Substitutions in a nanobody designed against an SCP2 domain-containing protein

The target was an SCP2 domain-containing protein from Thermoprotei.

Target sequence: MVSLDLMKNIVEQANKNLSLKNELKGSPRIFQFKLEGEKPFYVAIKEDGSLELKEGEHSTPTATLSAKDEVMKDIIEGRLDGVQAFFRGQLKISGDVFAVQKLNTILSRLRK

Starting nanobody (VHH), numbered sequentially along the chain: EVQLVESGGGLVQAGGSLRLSCVASGITLEDSLNAWYRQPPGNERDWVATIFRDNINYADSVKGRFTVSRDNAKNTLYLQMNSLEPEDTATYYCWDLLSEIWGQGTLVTVSS

This is the structural model for those sequences.
Amino acid sequence: MVSLDLMKNIVEQANKNLSLKNELKGSPRIFQFKLEGEKPFYVAIKEDGSLELKEGEHSTPTATLSAKDEVMKDIIEGRLDGVQAFFRGQLKISGDVFAVQKLNTILSRLRK
Amino acid sequence: EVQLVESGGGLVQAGGSLRLSCVASGITLEDSLNAWYRQPPGNERDWVATIFRDNINYADSVKGRFTVSRDNAKNTLYLQMNSLEPEDTATYYCWDLLSEIWGQGTLVTVSS
């Protein structure tokens, strides 16, 4: 299972969570993922707070997250702290790093 | 106690320049990722620029006109803003990743 598959499951669960959808309303964000050896994909938080995952590259992402697929899987599943991975150089982030905290909230909420 | 204090804002004519400062206490900016954001009147807070170690990134709207720098001895983050336009009118905030603290902001008004 690769990070794309994990994120597809996350998006599906997020869209079933009305409390999370209401929290995300009104602040659209686009998170681009570039993972070594995998197809790029992005996750969009839409105006209504729902999430959409698309394969490929978005032209104007809010932020871009780059890592090895193994590293990103560990972050998504909570085995590796994303901030620690960033400072260790295992995760690269460009763009609006503050907005990436929204993604961390989504992952933290849905792991339970 | 952790604080970030911005200064240097004011009224400037289009085409002009300003240098903003963000002085940190209670944390060492060099150990973290630091960023500038701005909030235009009636709008959401927008990302402007990020500095982490030797890596600096800018939003497309300010690239080539704004320059971020950091004086580690003074624990101060700077934003040099050149070729200012009315669309640059906003309250400018500094933000630090590790402490998760915002400054209180400094108002920049660019008149035509």

All structures and binding outcomes described here were computed predictions, and none was measured experimentally.

The first mutant had leucine in place of Trp95, in the binder's CDR3, and scored far below the parent sequence, which at this point was the starting design. The tryptophan had rested against Val97 and Phe98 in a helix of the target. With leucine, the nanobody could not be placed reliably on the target. Leucine is also hydrophobic, so the likely problem was the loss of the broad indole ring.

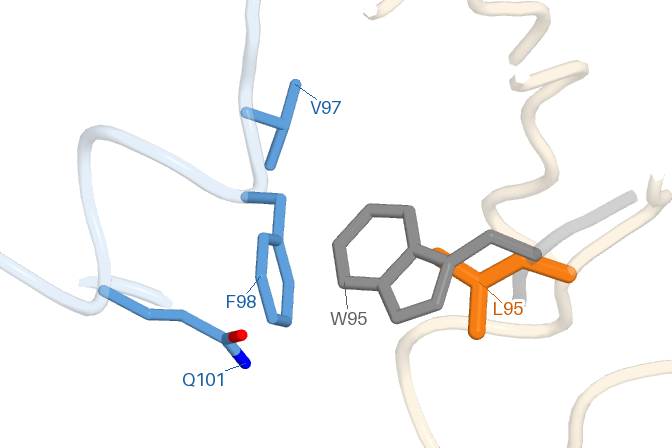
Leucine in place of binder Trp95, near target Val97, Phe98 and Gln101, with the old side chain in gray, the new one in orange and target residues in blue. Only one of the repeated predictions is pictured each time, with dashes for its possible hydrogen bonds; a bond that most other predictions lack is treated as absent in the text.

Alanine in place of Leu98, also in CDR3, scored level with the parent sequence and was not kept. The alanine still lay against target Phe87, as the leucine had, and binder Trp95 gained a contact with target Gln101. A methyl group was apparently enough at this position.

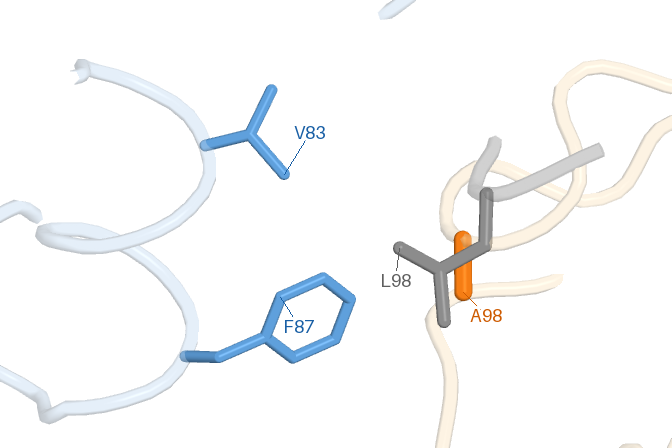
Alanine in place of binder Leu98, with target Val83 and Phe87.

With tyrosine in place of Leu97 in CDR3, the modelled interface deteriorated sharply. The leucine had fitted against a hydrophobic cluster formed by target Phe86, Phe87 and Val97, whereas the mutant had no dependable binding geometry. A longer, rigid ring ending in a hydroxyl may have been too bulky or too polar for that site.

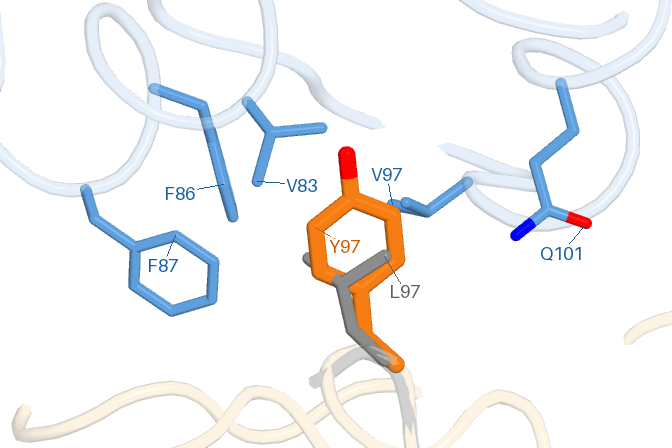
Tyrosine in place of binder Leu97, with target Val83, Phe86, Phe87, Val97 and Gln101.

Glycine in place of Arg53, in CDR2, made no appreciable difference in silico, and the parent sequence was retained. The arginine had formed a hydrogen bond to the backbone of target Phe87, while the glycine made no lasting contact. Elsewhere, binder Thr50 gained a hydrogen bond to the backbone of target Gly95, and binder Trp95 and Leu97 both reached target Gln101. Either the arginine's bond contributed little or the new contacts made up for it.

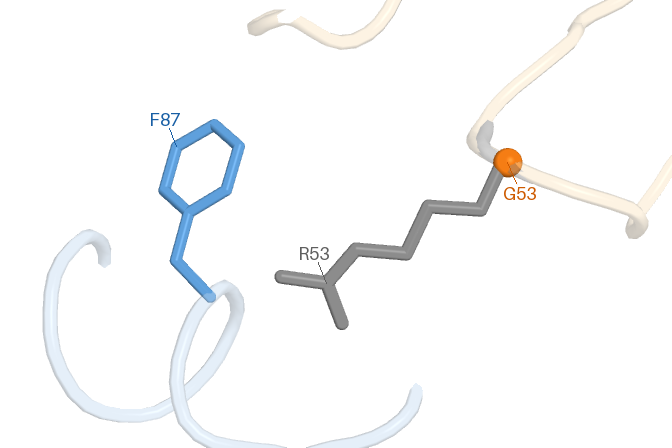
Glycine in place of binder Arg53, with target Phe87.

A mutant with valine in place of Ser32, in CDR1, was expected to be a much weaker binder than the parent sequence. The serine had only grazed target Phe87, yet the mutant gave no well-defined complex. So light a contact did not explain the size of the effect. One possibility is that the branched valine disturbed the loop next to binder Leu33, which lay against the target.

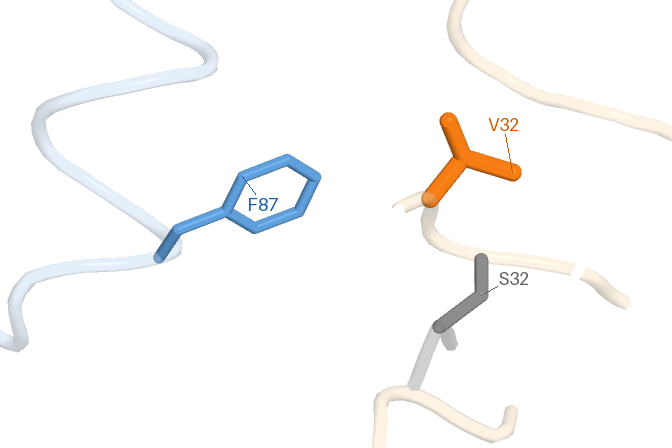
Valine in place of binder Ser32, with target Phe87.

Phenylalanine in place of Leu97 in CDR3 underperformed the parent sequence in silico. The ring kept the leucine's contacts with target Phe87 and Val97 and extended to Val83 and Gln101, but it lost Phe86. Touching more of the target thus brought no benefit, which suggested that leucine's shape suited the cluster better. The penalty was smaller than with tyrosine, pointing to the hydroxyl as an added cost.

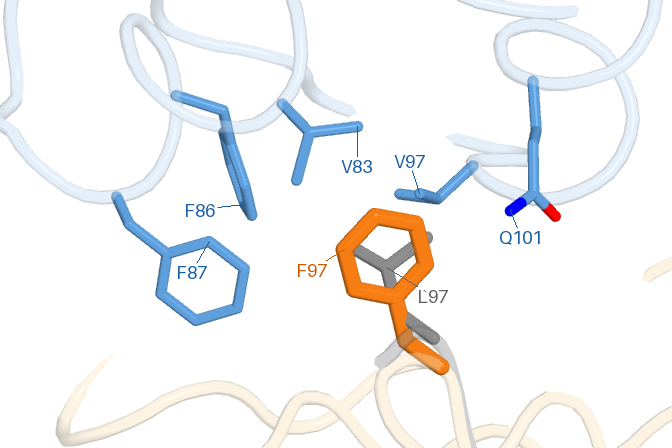
Phenylalanine in place of binder Leu97, with target Val83, Phe86, Phe87, Val97 and Gln101.

Arginine in place of Ser32 in CDR1 scored below the parent sequence. The serine's faint contact with target Phe87 disappeared, and the arginine found no stable partner on the target. Binder Arg53 also lost its hydrogen bond to the Phe87 backbone. New hydrogen bonds, from binder Glu44 to target Ser27 and from binder Thr50 to the backbone of target Gly95, did not compensate. Together with the valine result, this suggested that position 32 favored a small side chain.

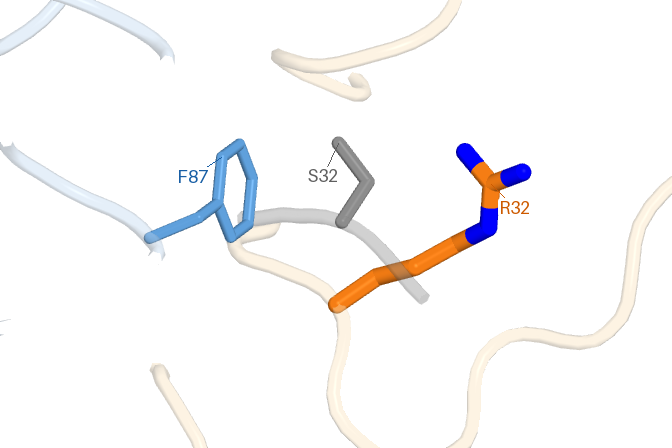
Arginine in place of binder Ser32, with target Phe87.

When phenylalanine was put in place of Trp95 in CDR3, the modelled interface deteriorated greatly. The smaller ring still met target Phe98 but no longer reached Val97, and the bond from binder Arg53 to the backbone of target Phe87 was lost. Binder Glu44 gained a hydrogen bond to target Ser27, and binder Leu97 came against target Gln101. Aromatic character alone seemed insufficient here, probably because it took tryptophan's fused rings to span the two helix residues.

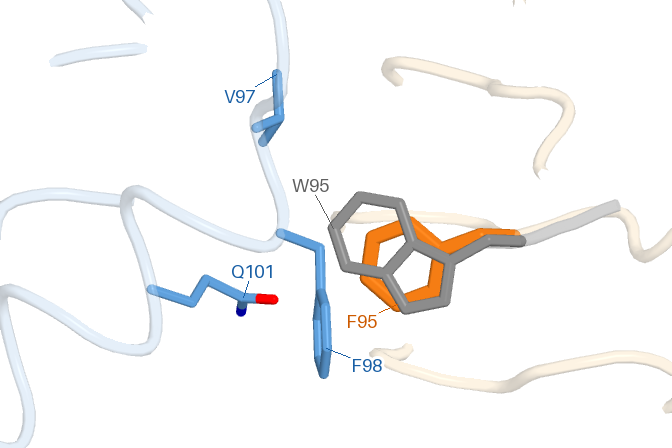
Phenylalanine in place of binder Trp95, with target Val97, Phe98 and Gln101.

The mutant with lysine in place of Arg53 in CDR2 scored about the same as the parent sequence and was set aside. Lysine preserved the positive charge but not the hydrogen bond to the backbone of target Phe87. Binder Glu44 and Thr50 gained hydrogen bonds to target Ser27 and the Gly95 backbone, respectively. As with glycine, the arginine appeared replaceable.

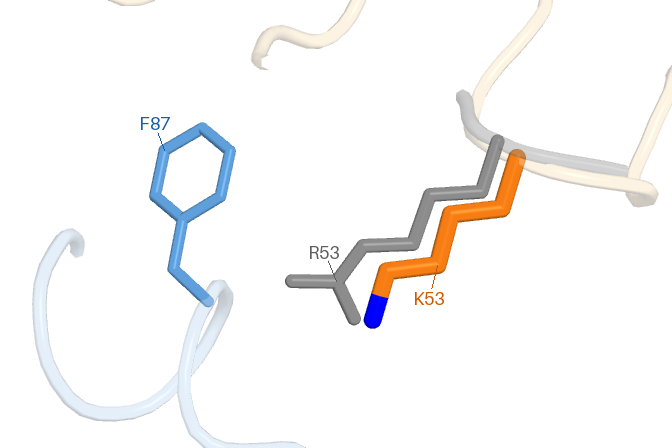
Lysine in place of binder Arg53, with target Phe87.

Asparagine in place of Glu100, in CDR3, outperformed the parent sequence in silico, and this mutant became the new parent. The glutamate had just brushed target Gln101, and the asparagine made similarly light contact with both Gln101 and Phe98. That small difference did not clearly account for the gain. A shorter, uncharged side chain may have been easier to accommodate than a carboxylate at the edge of a hydrophobic patch.

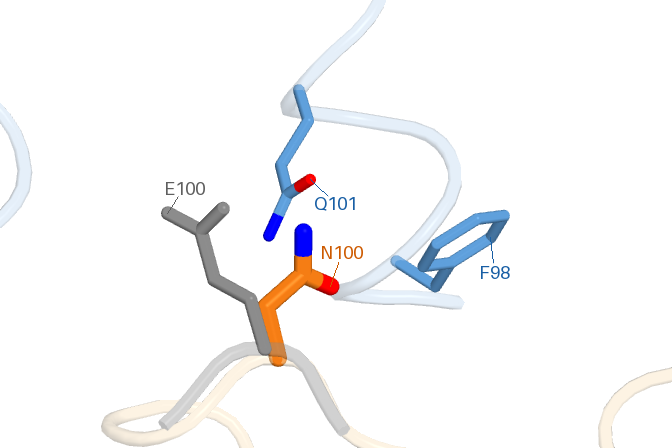
Asparagine in place of binder Glu100, with target Phe98 and Gln101.

Histidine in place of Leu97 in CDR3 scored far below the parent sequence, which now carried Asn100. Where leucine had nestled among target Phe86, Phe87 and Val97, histidine left the nanobody without a trustworthy placement. Its polar ring was probably a poor match for these nonpolar side chains. All three rings tried here had fallen short of leucine, and the two with polar groups had fared worst.

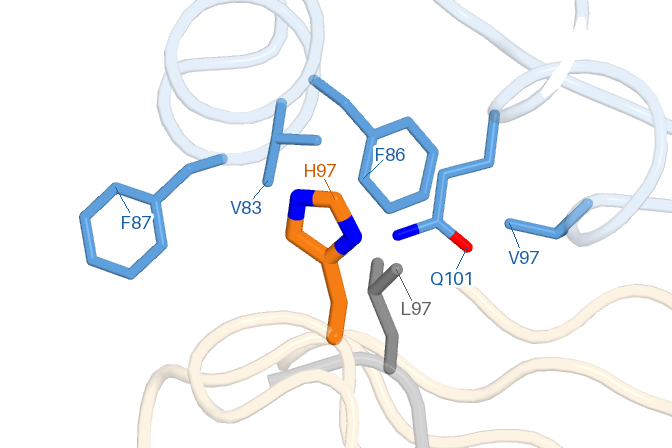
Histidine in place of binder Leu97, with target Val83, Phe86, Phe87, Val97 and Gln101.

With glycine in place of Leu33, in CDR1, the nanobody was expected to be a far weaker binder. The leucine had covered target Phe86 and Val97, and without it the prediction did not settle on a bound arrangement. Removing the side chain presumably left a gap in the hydrophobic contact, and glycine may also have made the loop more flexible.

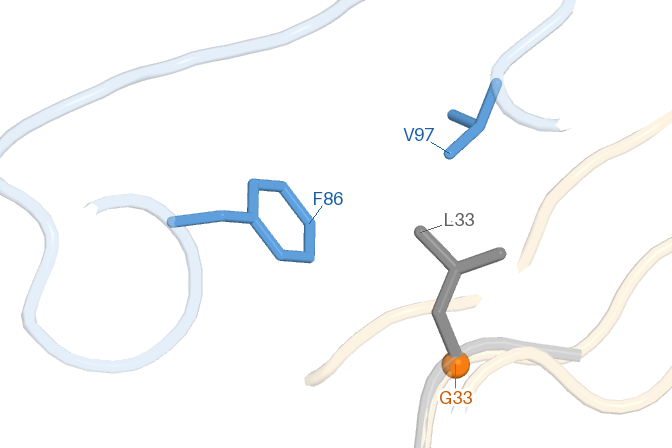
Glycine in place of binder Leu33, with the mutant overlaid on the earlier design's pose beside target Phe86 and Val97.

With aspartate in place of Asn57, in CDR2, the modelled interface improved, and the substitution was carried forward alongside Asn100. The asparagine had made no consistent contact, whereas the aspartate formed a hydrogen bond to the backbone of Gly95 in a target loop. The two side chains are nearly the same size, but a carboxylate is the stronger hydrogen bond acceptor, and glycine leaves its backbone accessible. The new bond plausibly explained the gain, which came even though binder Leu97 lost its contact with target Val97.

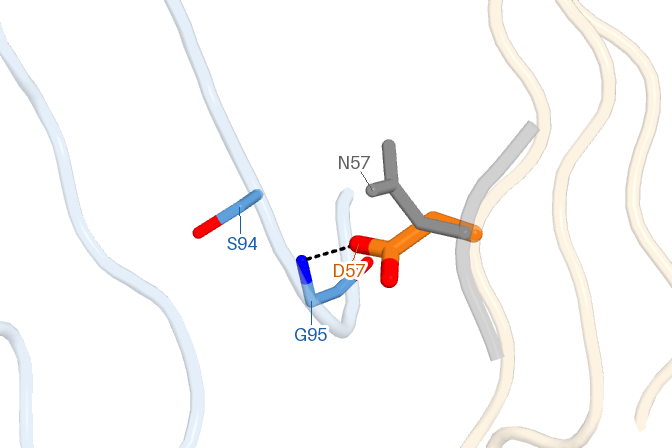
Aspartate in place of binder Asn57, with target Ser94 and Gly95.

Lysine in place of Ser99, in CDR3, left predicted binding essentially unchanged and was not adopted. Neither side chain engaged the target in a sustained way. The position probably faced solvent, where extra length and a positive charge would matter little.

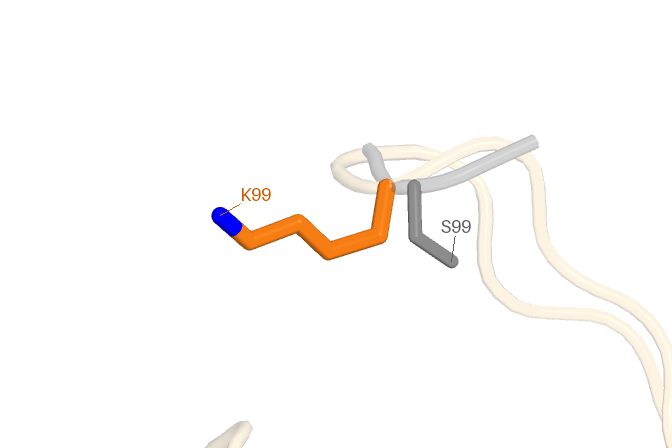
Lysine in place of binder Ser99, with no target residue near enough to be drawn.

Valine in place of Asn100 in CDR3 scored on a par with the parent sequence, so asparagine stayed. In this parent, which included Asp57, the asparagine formed a hydrogen bond to target Gln101. Valine only skimmed that residue, while binder Leu97 regained target Val97 and also contacted Gln101. Since a nonpolar side chain did about as well as the amide, the earlier gain at this position may have owed more to removing glutamate than to any particular bond.

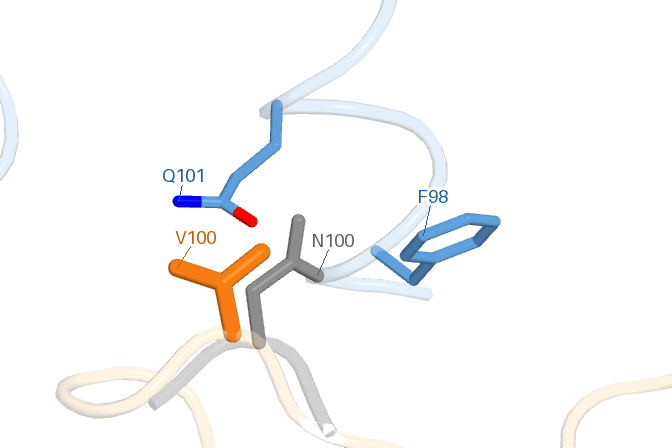
Valine in place of binder Asn100, with target Phe98 and Gln101.

Arginine in place of Trp95 in CDR3 underperformed the parent sequence in silico by a wide margin. The tryptophan had lain across target Val97 and Phe98, and the mutant yielded no credible complex. Arginine is large, but its flexible, charged side chain was probably no substitute for a flat ring against this nonpolar surface.

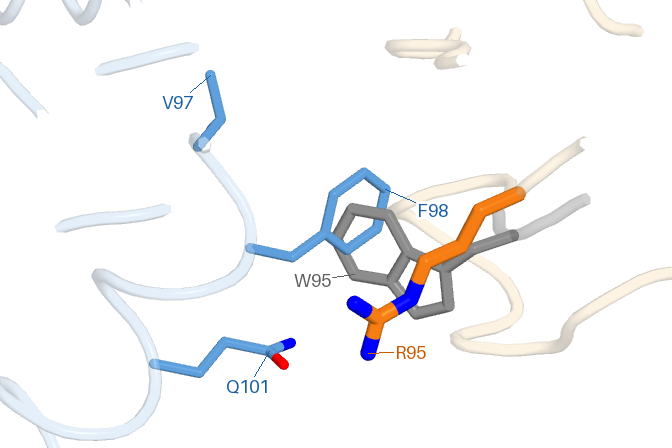
Arginine in place of binder Trp95, with target Val97, Phe98 and Gln101.

The best design overall had aspartate in place of Asn57 and asparagine in place of Glu100. It scored far above the starting nanobody, and its interface was predicted with confidence.

Final sequence: EVQLVESGGGLVQAGGSLRLSCVASGITLEDSLNAWYRQPPGNERDWVATIFRDNIDYADSVKGRFTVSRDNAKNTLYLQMNSLEPEDTATYYCWDLLSNIWGQGTLVTVSS

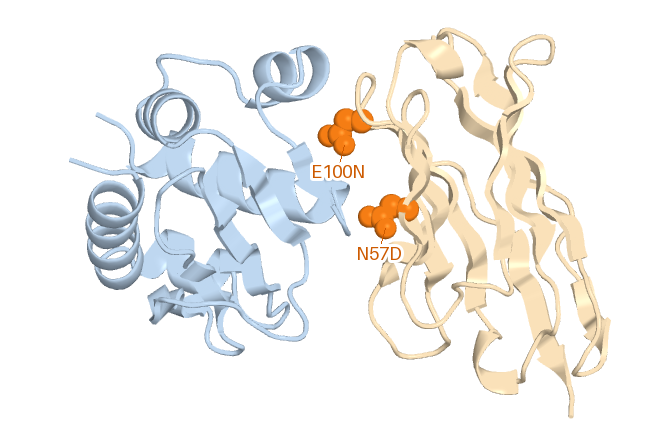
The whole final complex, with the target in pale blue, the binder in pale orange and the substituted side chains, Asp57 and Asn100, as orange spheres.

Taken together, the predictions favored a binder that closely fitted the hydrophobic patch formed by target Phe86, Phe87, Val97 and Phe98. On the binder, this meant tryptophan at 95 to span target Val97 and Phe98, leucine at 97 against target Phe86 and Phe87, and leucine at 33 against target Phe86 and Val97, although only glycine was compared at that last position. Binder Phe52 and the framework residues Tyr37, Trp47 and Trp102 added aromatic contacts with the patch and the adjoining loop, and Tyr37 formed hydrogen bonds to target Asp96 and the Phe98 backbone. These residues were never varied, so their importance was untested.

The predicted gains came from the edges of the patch: an aspartate at binder position 57 that could bond to the backbone of target Gly95, and an uncharged residue, asparagine or valine, at position 100. Binder positions 53, 98 and 99 tolerated the substitutions tried without benefiting from them. The predictions argued against a smaller or charged side chain at binder position 95, a ring at 97 (especially a polar one), loss of the side chain at 33, anything bulkier than serine among the residues tried at 32, and glutamate at 100.